# Shaping a helical minibinder against SecB

The starting design is an 88-residue helical minibinder with no reliably predicted way of sitting on its target, the preprotein translocase subunit SecB from Corynebacterium. All structures and binding effects described here are computed, not measured.

The target sequence, possibly one domain of the protein: MGEGTELIISESYSVAKVSAEAKNFSNDGEEIPINVTMTFGVHLADDALGLEVCVNRTGDDADIIAAVRGVYMLSEPATQEQQLEILSSWAGPRTLAATQLKLNELAASIDRAVVPFPKDMESAFAPEAFAEFFG

The starting binder: SPEEIVERVFREKFREIKRLVKEEGKDVEEAKREMAKKGLEEAAEELGVSVEEVRRILREAYERTESLVLALVLMIVEELEEEEEEED

Here is the predicted structure of the unmutated complex.
Amino acid sequence: MGEGTELIISESYSVAKVSAEAKNFSNDGEEIPINVTMTFGVHLADDALGLEVCVNRTGDDADIIAAVRGVYMLSEPATQEQQLEILSSWAGPRTLAATQLKLNELAASIDRAVVPFPKDMESAFAPEAFAEFFG
Amino acid sequence: SPEEIVERVFREKFREIKRLVKEEGKDVEEAKREMAKKGLEEAAEELGVSVEEVRRILREAYERTESLVLALVLMIVEELEEEEEEED
């Protein structure tokens, strides 16, 4: 328990995709409906793991996309059980946080409202969510 | 090919980073910086090109293969490049 995360010796983040488009809108006091969706992809290698998290924020006032790839270097090859633990308990929350930060920067850059992510969005990284990447 | 040589050199440096940290207790950020510099110099020497050309080849190799190891190496090399620009 916890042995998977002990293998991590380095974490690095890079921006995989950004897009921000301000739209013409008129707002006389009404809240603007905003939709936030998340997708992710996993890449496994001998001694490293990758997780790319893409968040798509859409609304009448703007469309904003941010995708961040987190890469985790391991001190030795991980078992499948260790890889699942790393992805679900470490990489998921951390890569999502990096993606959220970038989304907020993009929103500010076009003078649009920051949308806080739901508190339970990290539950999307439960071990079951990664099963398809292990065959 | 130049991309294959660059990939091989940086995969060797990737393994050396792990060894330095695991076996010698070296600071991981220092190991990453040192091995990125060595990888650039060794690839440049083997290919007979400038370090700048090695950086270009590395980016092309990453874009073609989407290798996770090359992604990490490229992140390290880009950080190193930014630090050098600040010194000027």

Each variant makes swaps in the running best binder, which at first is the starting design.

## Phe14 to Asp, Ile17 to Val, Leu68 to Phe, Leu72 to Val

Binder Phe14 and Ile17 lie in helix 1, and Leu68 and Leu72 in helix 4, all without assignable contacts. If the binder undergoes these swaps, its complex is predicted to form less readily. The pose stays uncertain, so contacts offer no explanation, and the starting design is retained.

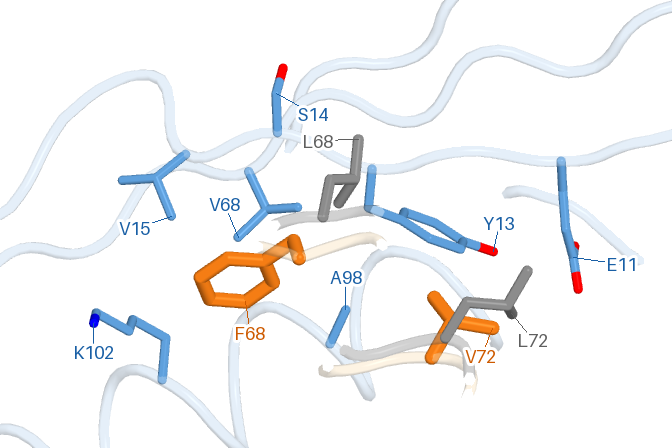
Leu68 to Phe and Leu72 to Val near target Tyr13, Ser14 and Val15, with the old binder laid onto the new pose, old side chains gray, new ones orange and target residues blue. Here and below, any dashes link polar atoms that lie close in one sampled model; only those that persist from model to model count as bonds in the text.

## Phe14 to Trp, Arg59 to Glu

Neither binder Phe14 nor Arg59, in helix 3, has a defined partner. Carrying both swaps, the binder forms a stronger predicted interaction than the running best, and both are kept.

A pose emerges in which Trp14 hydrogen-bonds to target Asp47 and rests against Asp47, Ala48 and Met73. Glu59 makes no lasting contact, so the indole, which combines a broad surface with a hydrogen-bond donor, is the likelier contributor, though it is not tested alone.

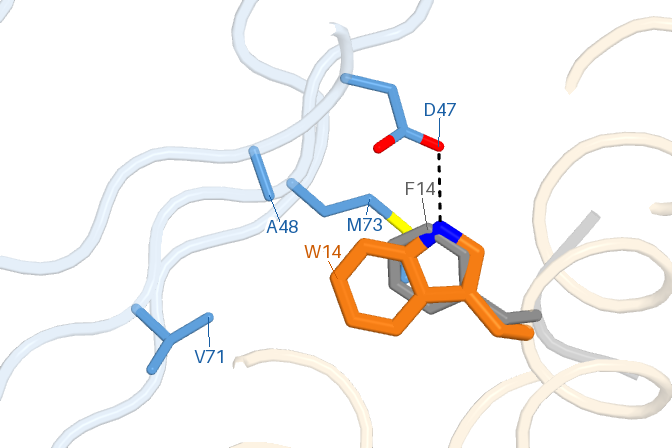
Phe14 to Trp, with target Asp47, Ala48, Val71 and Met73.

## Trp14 to Tyr, Lys18 to Leu, Ala71 to Leu, Leu72 to Ala

Binder Trp14 holds the contacts just described, while Lys18 touches target Ile9 and Met73 and forms a salt bridge with Asp47. In helix 4, Ala71 grazes target Val71, and Leu72 grazes target Ser12 and Met73. The binder bearing all four swaps is predicted to engage the target more tightly, and becomes the running best.

Tyr14 hydrogen-bonds to the backbone of target Asp47 and lies against Met73, while Leu18 touches target Asp47. Leu71 now presses on target Val71, which Ala72 only brushes. Elsewhere, binder Val21 and Val28 reach target Ile9, and Glu79 replaces Lys32 in bonding to target Ser12. Moving bulk from position 72 to 71 may seat helix 4 better, but the swaps share the credit.

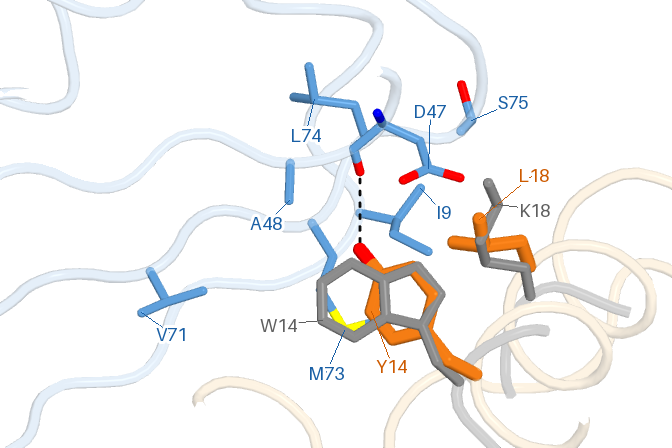
Lys18 to Leu and Trp14 to Tyr, with target Ile9, Asp47 and Met73.

## Leu68 to Ala, Val69 to Thr

Binder Leu68 spreads over target His43, Ala45, Ala48, Leu49, Gly50 and Val71, while its neighbour Val69 has no stable partner. If these swaps are engineered into the binder, the target is expected to find it a tighter partner. Both carry forward.

Ala68 nestles against target His43, Leu44, Ala48 and Leu49, and Thr69 hydrogen-bonds to target Asp47. Other contacts shift, with Leu71 gaining target Arg69 and Tyr14 replacing Leu18 against target Asp47. A smaller side chain at 68 plausibly lets the helix approach the target's strands more closely.

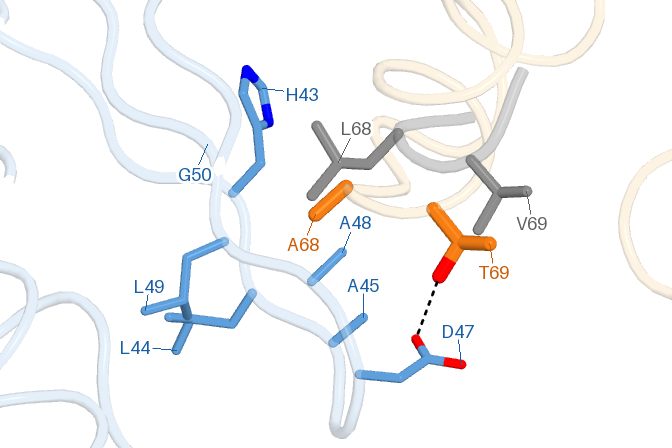
Leu68 to Ala and Val69 to Thr, with target His43, Leu44, Asp47 and Ala48.

## Tyr62 to Phe

Binder Tyr62, in helix 3, hydrogen-bonds to target His43. With this swap, the complex is predicted to form more readily, and Phe62 is kept. The ring now packs against the histidine. Only a hydroxyl has gone, which suggests that its hydrogen bond did not repay the cost of shedding water, or held the ring in a poorer position.

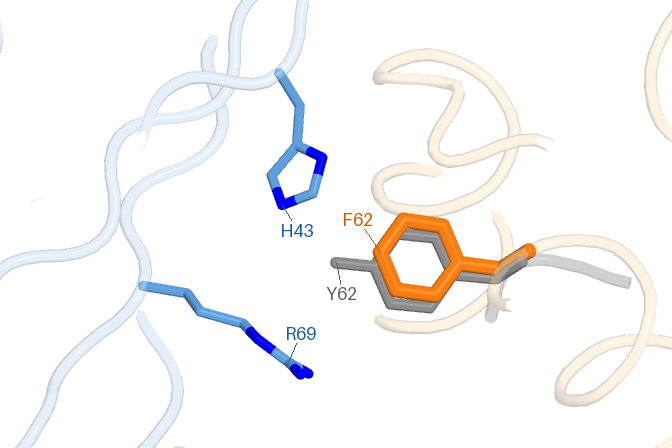
Tyr62 to Phe, with target His43 and Arg69.

## Tyr14 to Leu, Glu66 to His

Binder Tyr14 bonds to the backbone of target Asp47 and lies against Asp47 and Met73. Glu66, in a binder loop, bonds through its own backbone to target His43. Carrying these swaps, the binder forms a far weaker predicted interaction, and both are dropped.

Leu14 retains only target Met73, which binder Lys32 no longer touches. His66 keeps the backbone bond and adds packing on target His43. Losing the tyrosine's hydrogen bond is a plausible cost, but His66 may also be responsible.

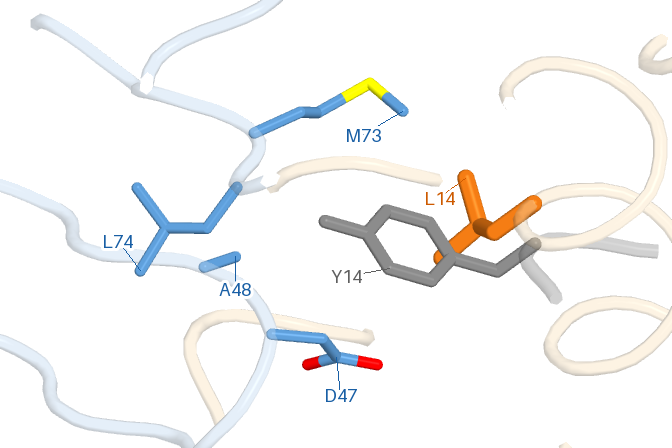
Tyr14 to Leu, with target Asp47, Ala48, Met73 and Leu74.

## Ile57 to Val, Val73 to Met

Binder Ile57 in helix 3 and Val73 in helix 4 make no sustained target contact. The binder bearing these swaps is modelled to engage about as tightly as the running best, which stays. Neither new residue reaches the target. Tyr14 gains target Ala48 and Thr69 loses its bond to target Asp47, with little apparent net effect.

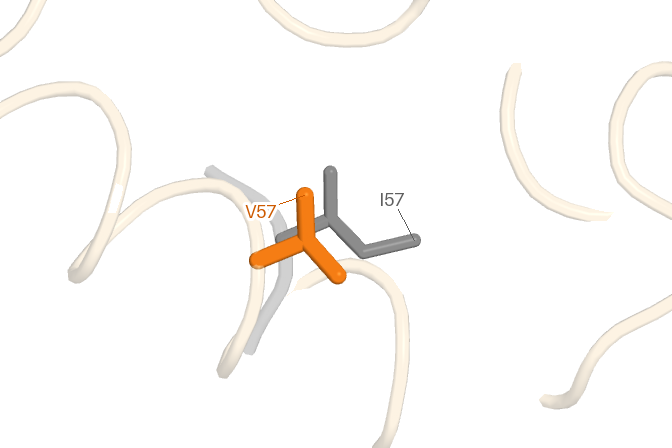
Ile57 to Val, with no target residue near enough to draw.

## Leu18 to Met, Val28 to Phe

Binder Leu18 rests on target Ile9, and Val28, in helix 2, skims target Ile9 and Ser10. With these swaps built in, the target is expected to find the binder a much looser partner, so neither is kept.

Both new residues reach target Met73, and Phe28 also presses on target Ile9 and Ser10. However, binder Ile17 loses target Met73, and Lys32 loses its hydrogen bonds to target Ser10 and Ser12. The new side chains seem to crowd out useful contacts.

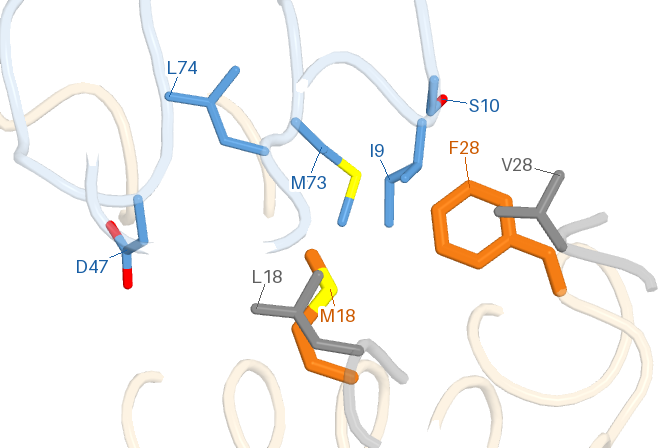
Leu18 to Met and Val28 to Phe, with target Ile9, Ser10 and Met73.

## Ala68 to Ser, Thr69 to Arg, Met75 to Ile, Glu79 to Gln

Along binder helix 4, Ala68 sits in its niche and shares a backbone-to-backbone hydrogen bond with target Leu44, while Thr69 bonds to target Asp47. Met75 covers target Ser12, Tyr13, Ser14 and Val71, and Glu79 brushes target Ser12. If the binder undergoes these swaps, its complex is predicted to form less readily, and the variant is set aside.

Ser68 bonds to the backbone of target Ala45 and Ala48 but loses Leu44. Arg69 forms salt bridges with target Asp46 and Asp47, Ile75 gives up target Ser12 and Tyr13, and Gln79 stays peripheral. The new polar contacts apparently fail to offset the lost fit.

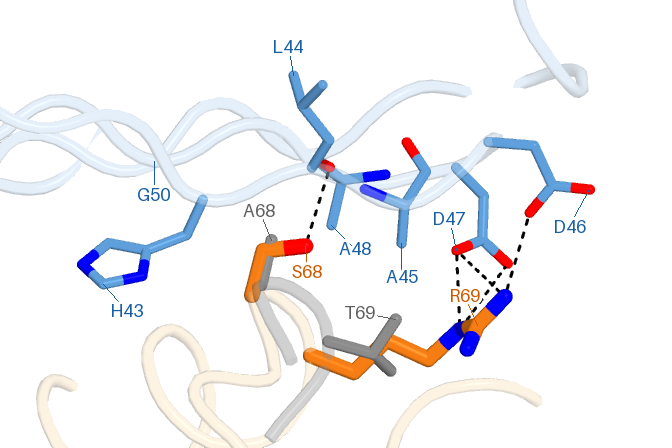
Ala68 to Ser and Thr69 to Arg, with target Leu44, Ala45, Asp46, Asp47 and Ala48.

## Glu66 to His, Ala68 to Ser

Binder Glu66 and Ala68 bond through their backbones to target His43 and Leu44, respectively. Carrying this pair of swaps, the binder forms a much weaker computed interaction than the running best, which stands.

His66 again adds packing on target His43, and Ser68 again trades the target Leu44 bond for bonds to the Ala45 and Ala48 backbone. Each swap has appeared in another weakened variant, so either or both may disturb this close backbone approach.

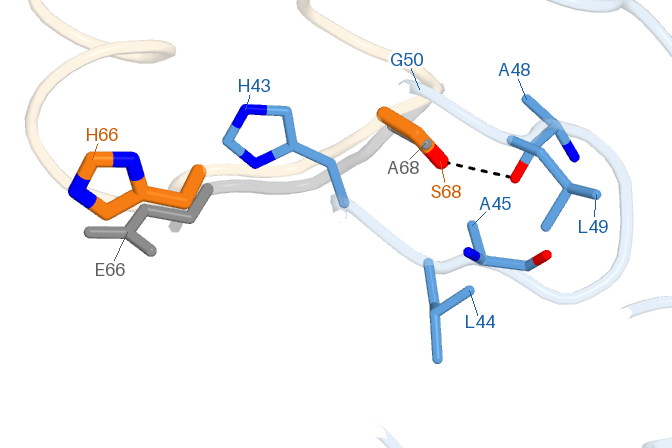
Ala68 to Ser and Glu66 to His, with target His43, Leu44, Ala45 and Ala48.

## Leu20 to Ala

Binder Leu20, in helix 1, has no regular partner on the target. The binder bearing alanine here is predicted to engage about as tightly as the running best. Ala20 is equally uninvolved, probably explaining the indifference, and is not adopted.

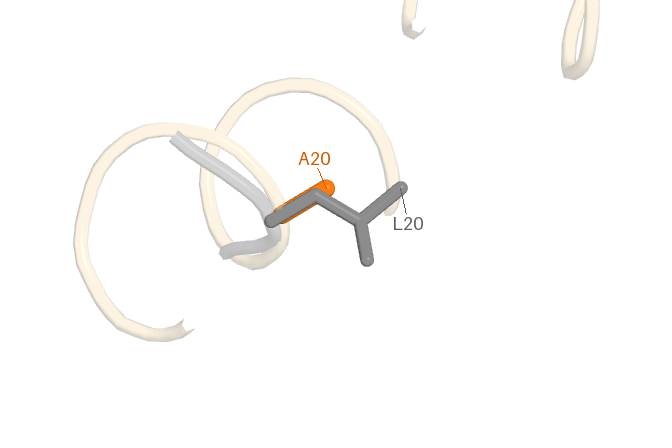
Leu20 to Ala, with no target residue within drawing range.

## Val28 to Met, Ala68 to Ile, Ala72 to Asp, Met75 to Leu

Binder Val28 skims target Ile9 and Ser10, and Ala72 skims target Val71 and Met73, while Ala68 and Met75 lie snugly on the target's strands. If these swaps are engineered in, the target is expected to find the binder a far looser partner. All are discarded.

The binder no longer has a dependable pose. Branched Ile68 may overfill its niche, and Asp72 brings charge toward a nonpolar patch, but no contacts are available to confirm either idea.

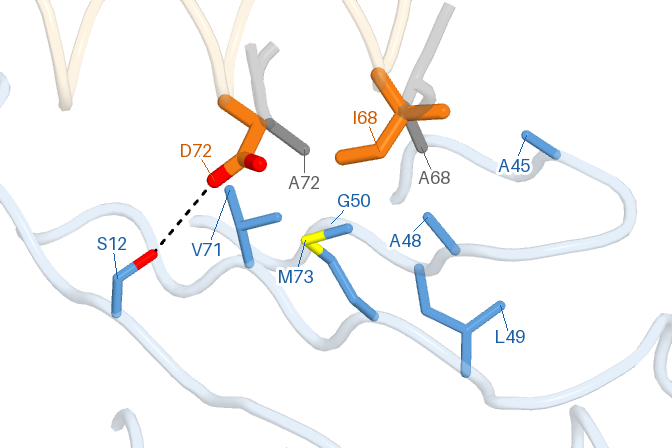
Ala68 to Ile and Ala72 to Asp, with target Ala48, Leu49, Val71 and Met73.

## Val77 to Ala

Binder Val77 lies in helix 4 without persistent target contact. After this swap, the complex is predicted to form about as readily. Ala77 also stays out of the interface, the likely reason, and the running best is unchanged.

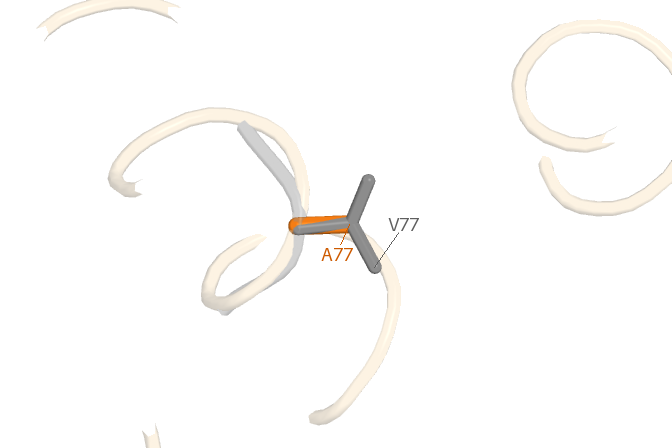
Val77 to Ala, with no target residue close enough to show.

## Leu18 to Tyr, Val28 to Leu, Glu66 to Gln, Met75 to Ser

Binder Leu18 and, more faintly, Val28 meet target Ile9. Glu66 bonds to target His43, and Met75 spans target Ser12 through Ser14 and Val71. Carrying these swaps, the binder forms a far weaker modelled interaction, and none is retained.

Tyr18 adds target Met73, Leu74 and Ser75 and bonds to the Asp47 and Leu74 backbone. Leu28 remains marginal, and Gln66 hydrogen-bonds to target His43. Ser75 has only a bond to target Ser12, which binder Lys32 loses. Removing methionine's broad nonpolar cover may outweigh the gains, though it is not isolated.

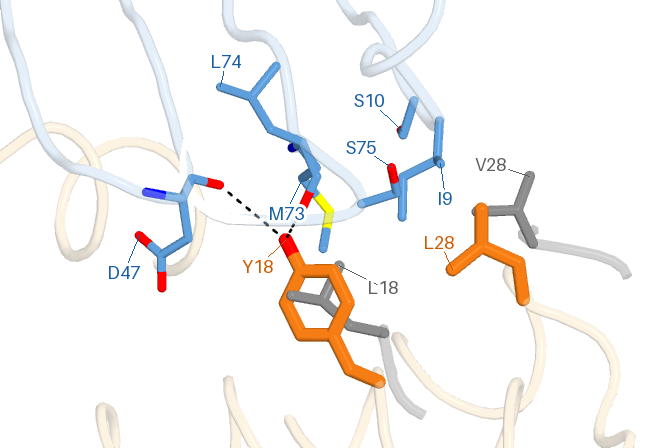
Leu18 to Tyr and Val28 to Leu, with target Ile9, Asp47, Met73 and Leu74.

## Glu82 to Ala

Binder Glu82, late in helix 4, has no lasting hold on the target. The binder bearing this swap is computed to engage about as tightly as the running best, which remains. Ala82 likewise finds no partner, and a new contact between binder Leu71 and target His43 brings no evident benefit.

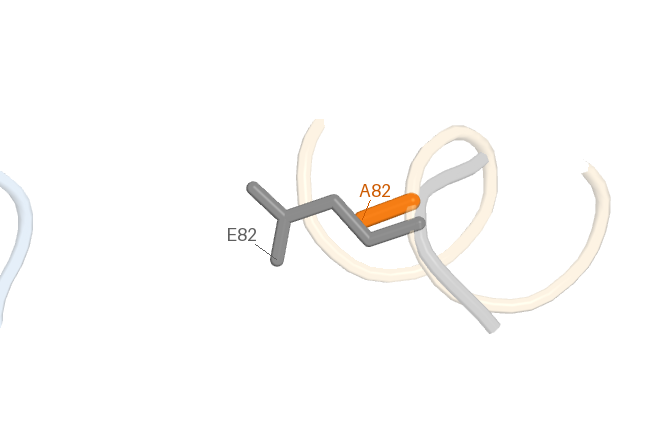
Glu82 to Ala, with no target residue near enough to appear.

## Thr69 to Val, Asp88 to Ser

Binder Thr69 hydrogen-bonds to target Asp47, while the binder's terminal Asp88 has no stable partner. With these swaps, the target is expected to find the binder an essentially unchanged partner, and they are not taken up.

Val69 only grazes target Ala45, Asp47 and Ala48, and Ser88 stays unengaged. The threonine's bond therefore looks dispensable, pointing to Ala68 as the main source of their earlier joint gain.

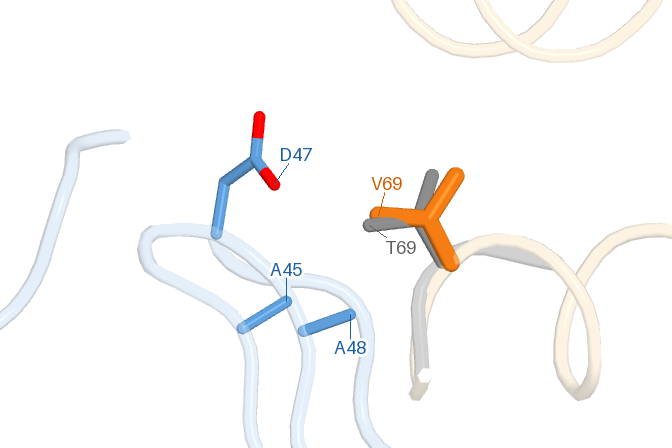
Thr69 to Val, with target Ala45, Asp47 and Ala48.

## Tyr14 to Arg, Leu71 to Glu

Binder Tyr14 holds target Asp47 and Met73, and Leu71 leans on target Arg69 and Val71. If the binder undergoes these swaps, its complex is predicted to form far less readily, and both are rejected.

Arg14 forms a salt bridge with target Asp47 and bonds to the Asp47 and Leu74 backbone. Glu71 pairs with target Arg69 and bonds to His43, while binder Lys32 loses target Met73. Although the charges are complementary, stripping water from them probably costs more than their pairing returns.

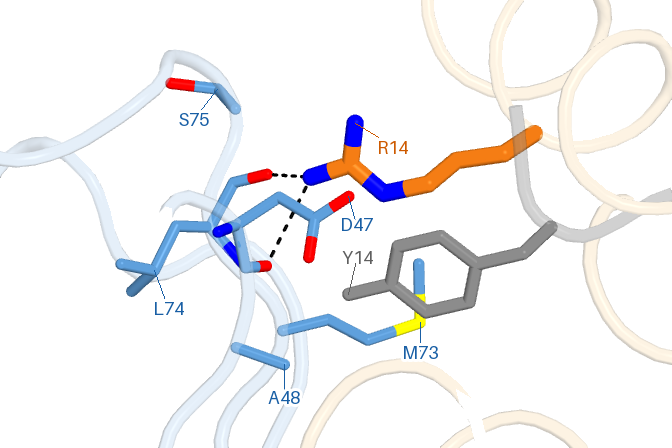
Tyr14 to Arg, with target Asp47, Met73 and Leu74.

## Pro2 to Ala

Binder Pro2 sits at the start of helix 1, outside the interface. Carrying alanine there, the binder forms a predicted interaction that roughly matches that of the running best, so proline stays. Ala2 is also unengaged, and binder Leu71 again picks up target His43 to no clear effect.

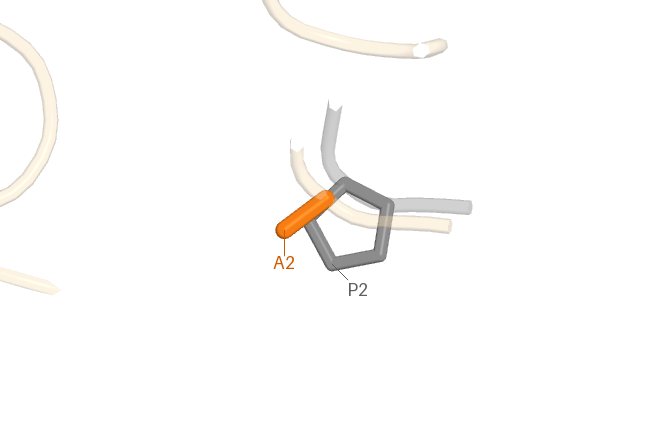
Pro2 to Ala, with no target residue close enough to draw.

## The resulting design

The overall best is the variant that introduced Tyr62 to Phe, and its sequence is: SPEEIVERVFREKYREILRLVKEEGKDVEEAKREMAKKGLEEAAEELGVSVEEVRRILEEAFERTESATLLAVLMIVEELEEEEEEED

It also carries Phe14 to Tyr, Lys18 to Leu, Arg59 to Glu, Leu68 to Ala, Val69 to Thr, Ala71 to Leu and Leu72 to Ala. Its interface is confidently modelled, and it is predicted to bind far better than the starting design.

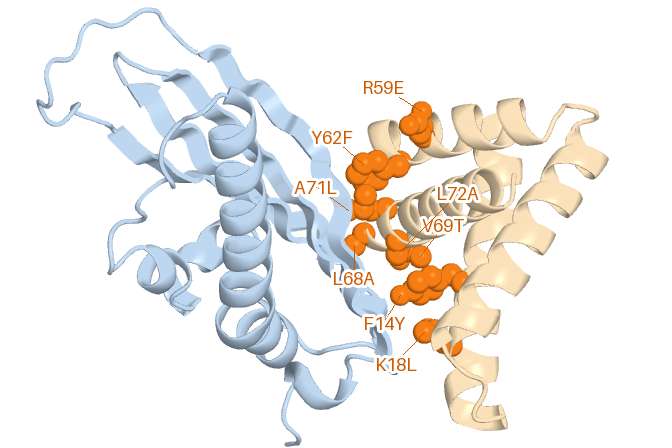
The whole final complex, with the target pale blue, the binder pale orange and side chains that differ from the start as orange spheres.

## What this target wants from a binder

The predictions favor a close, largely nonpolar fit against the target's strands. Around target His43 and Leu44, they favor phenylalanine at binder position 62, a small alanine at 68, and the backbone hydrogen bonds of Glu66 and Ala68. Further along helix 4, hydrophobic Leu71 and Met75 cover target Val71 and its surroundings, with a small residue at 72.

On helix 1, they favor an aromatic hydrogen-bond donor at 14, facing target Asp47 and Met73. Aliphatic residues at 17, 18 and 21 cover target Met73 and Ile9. Binder Lys22 adds polar contacts with target Ser75 and Glu76, and Lys32 with target Ser10 and Ser12.

The predictions disfavor variants that put charge at binder positions 14, 71 or 72, bulk at 28 or 68, or a hydroxyl at 68, and those that replace Glu66 or Met75. These warnings all rest on combined swaps. Changes at 2, 20, 57, 73, 77, 82 and 88 matter little, and added hydrogen bonds or salt bridges are no guarantee of tighter predicted binding.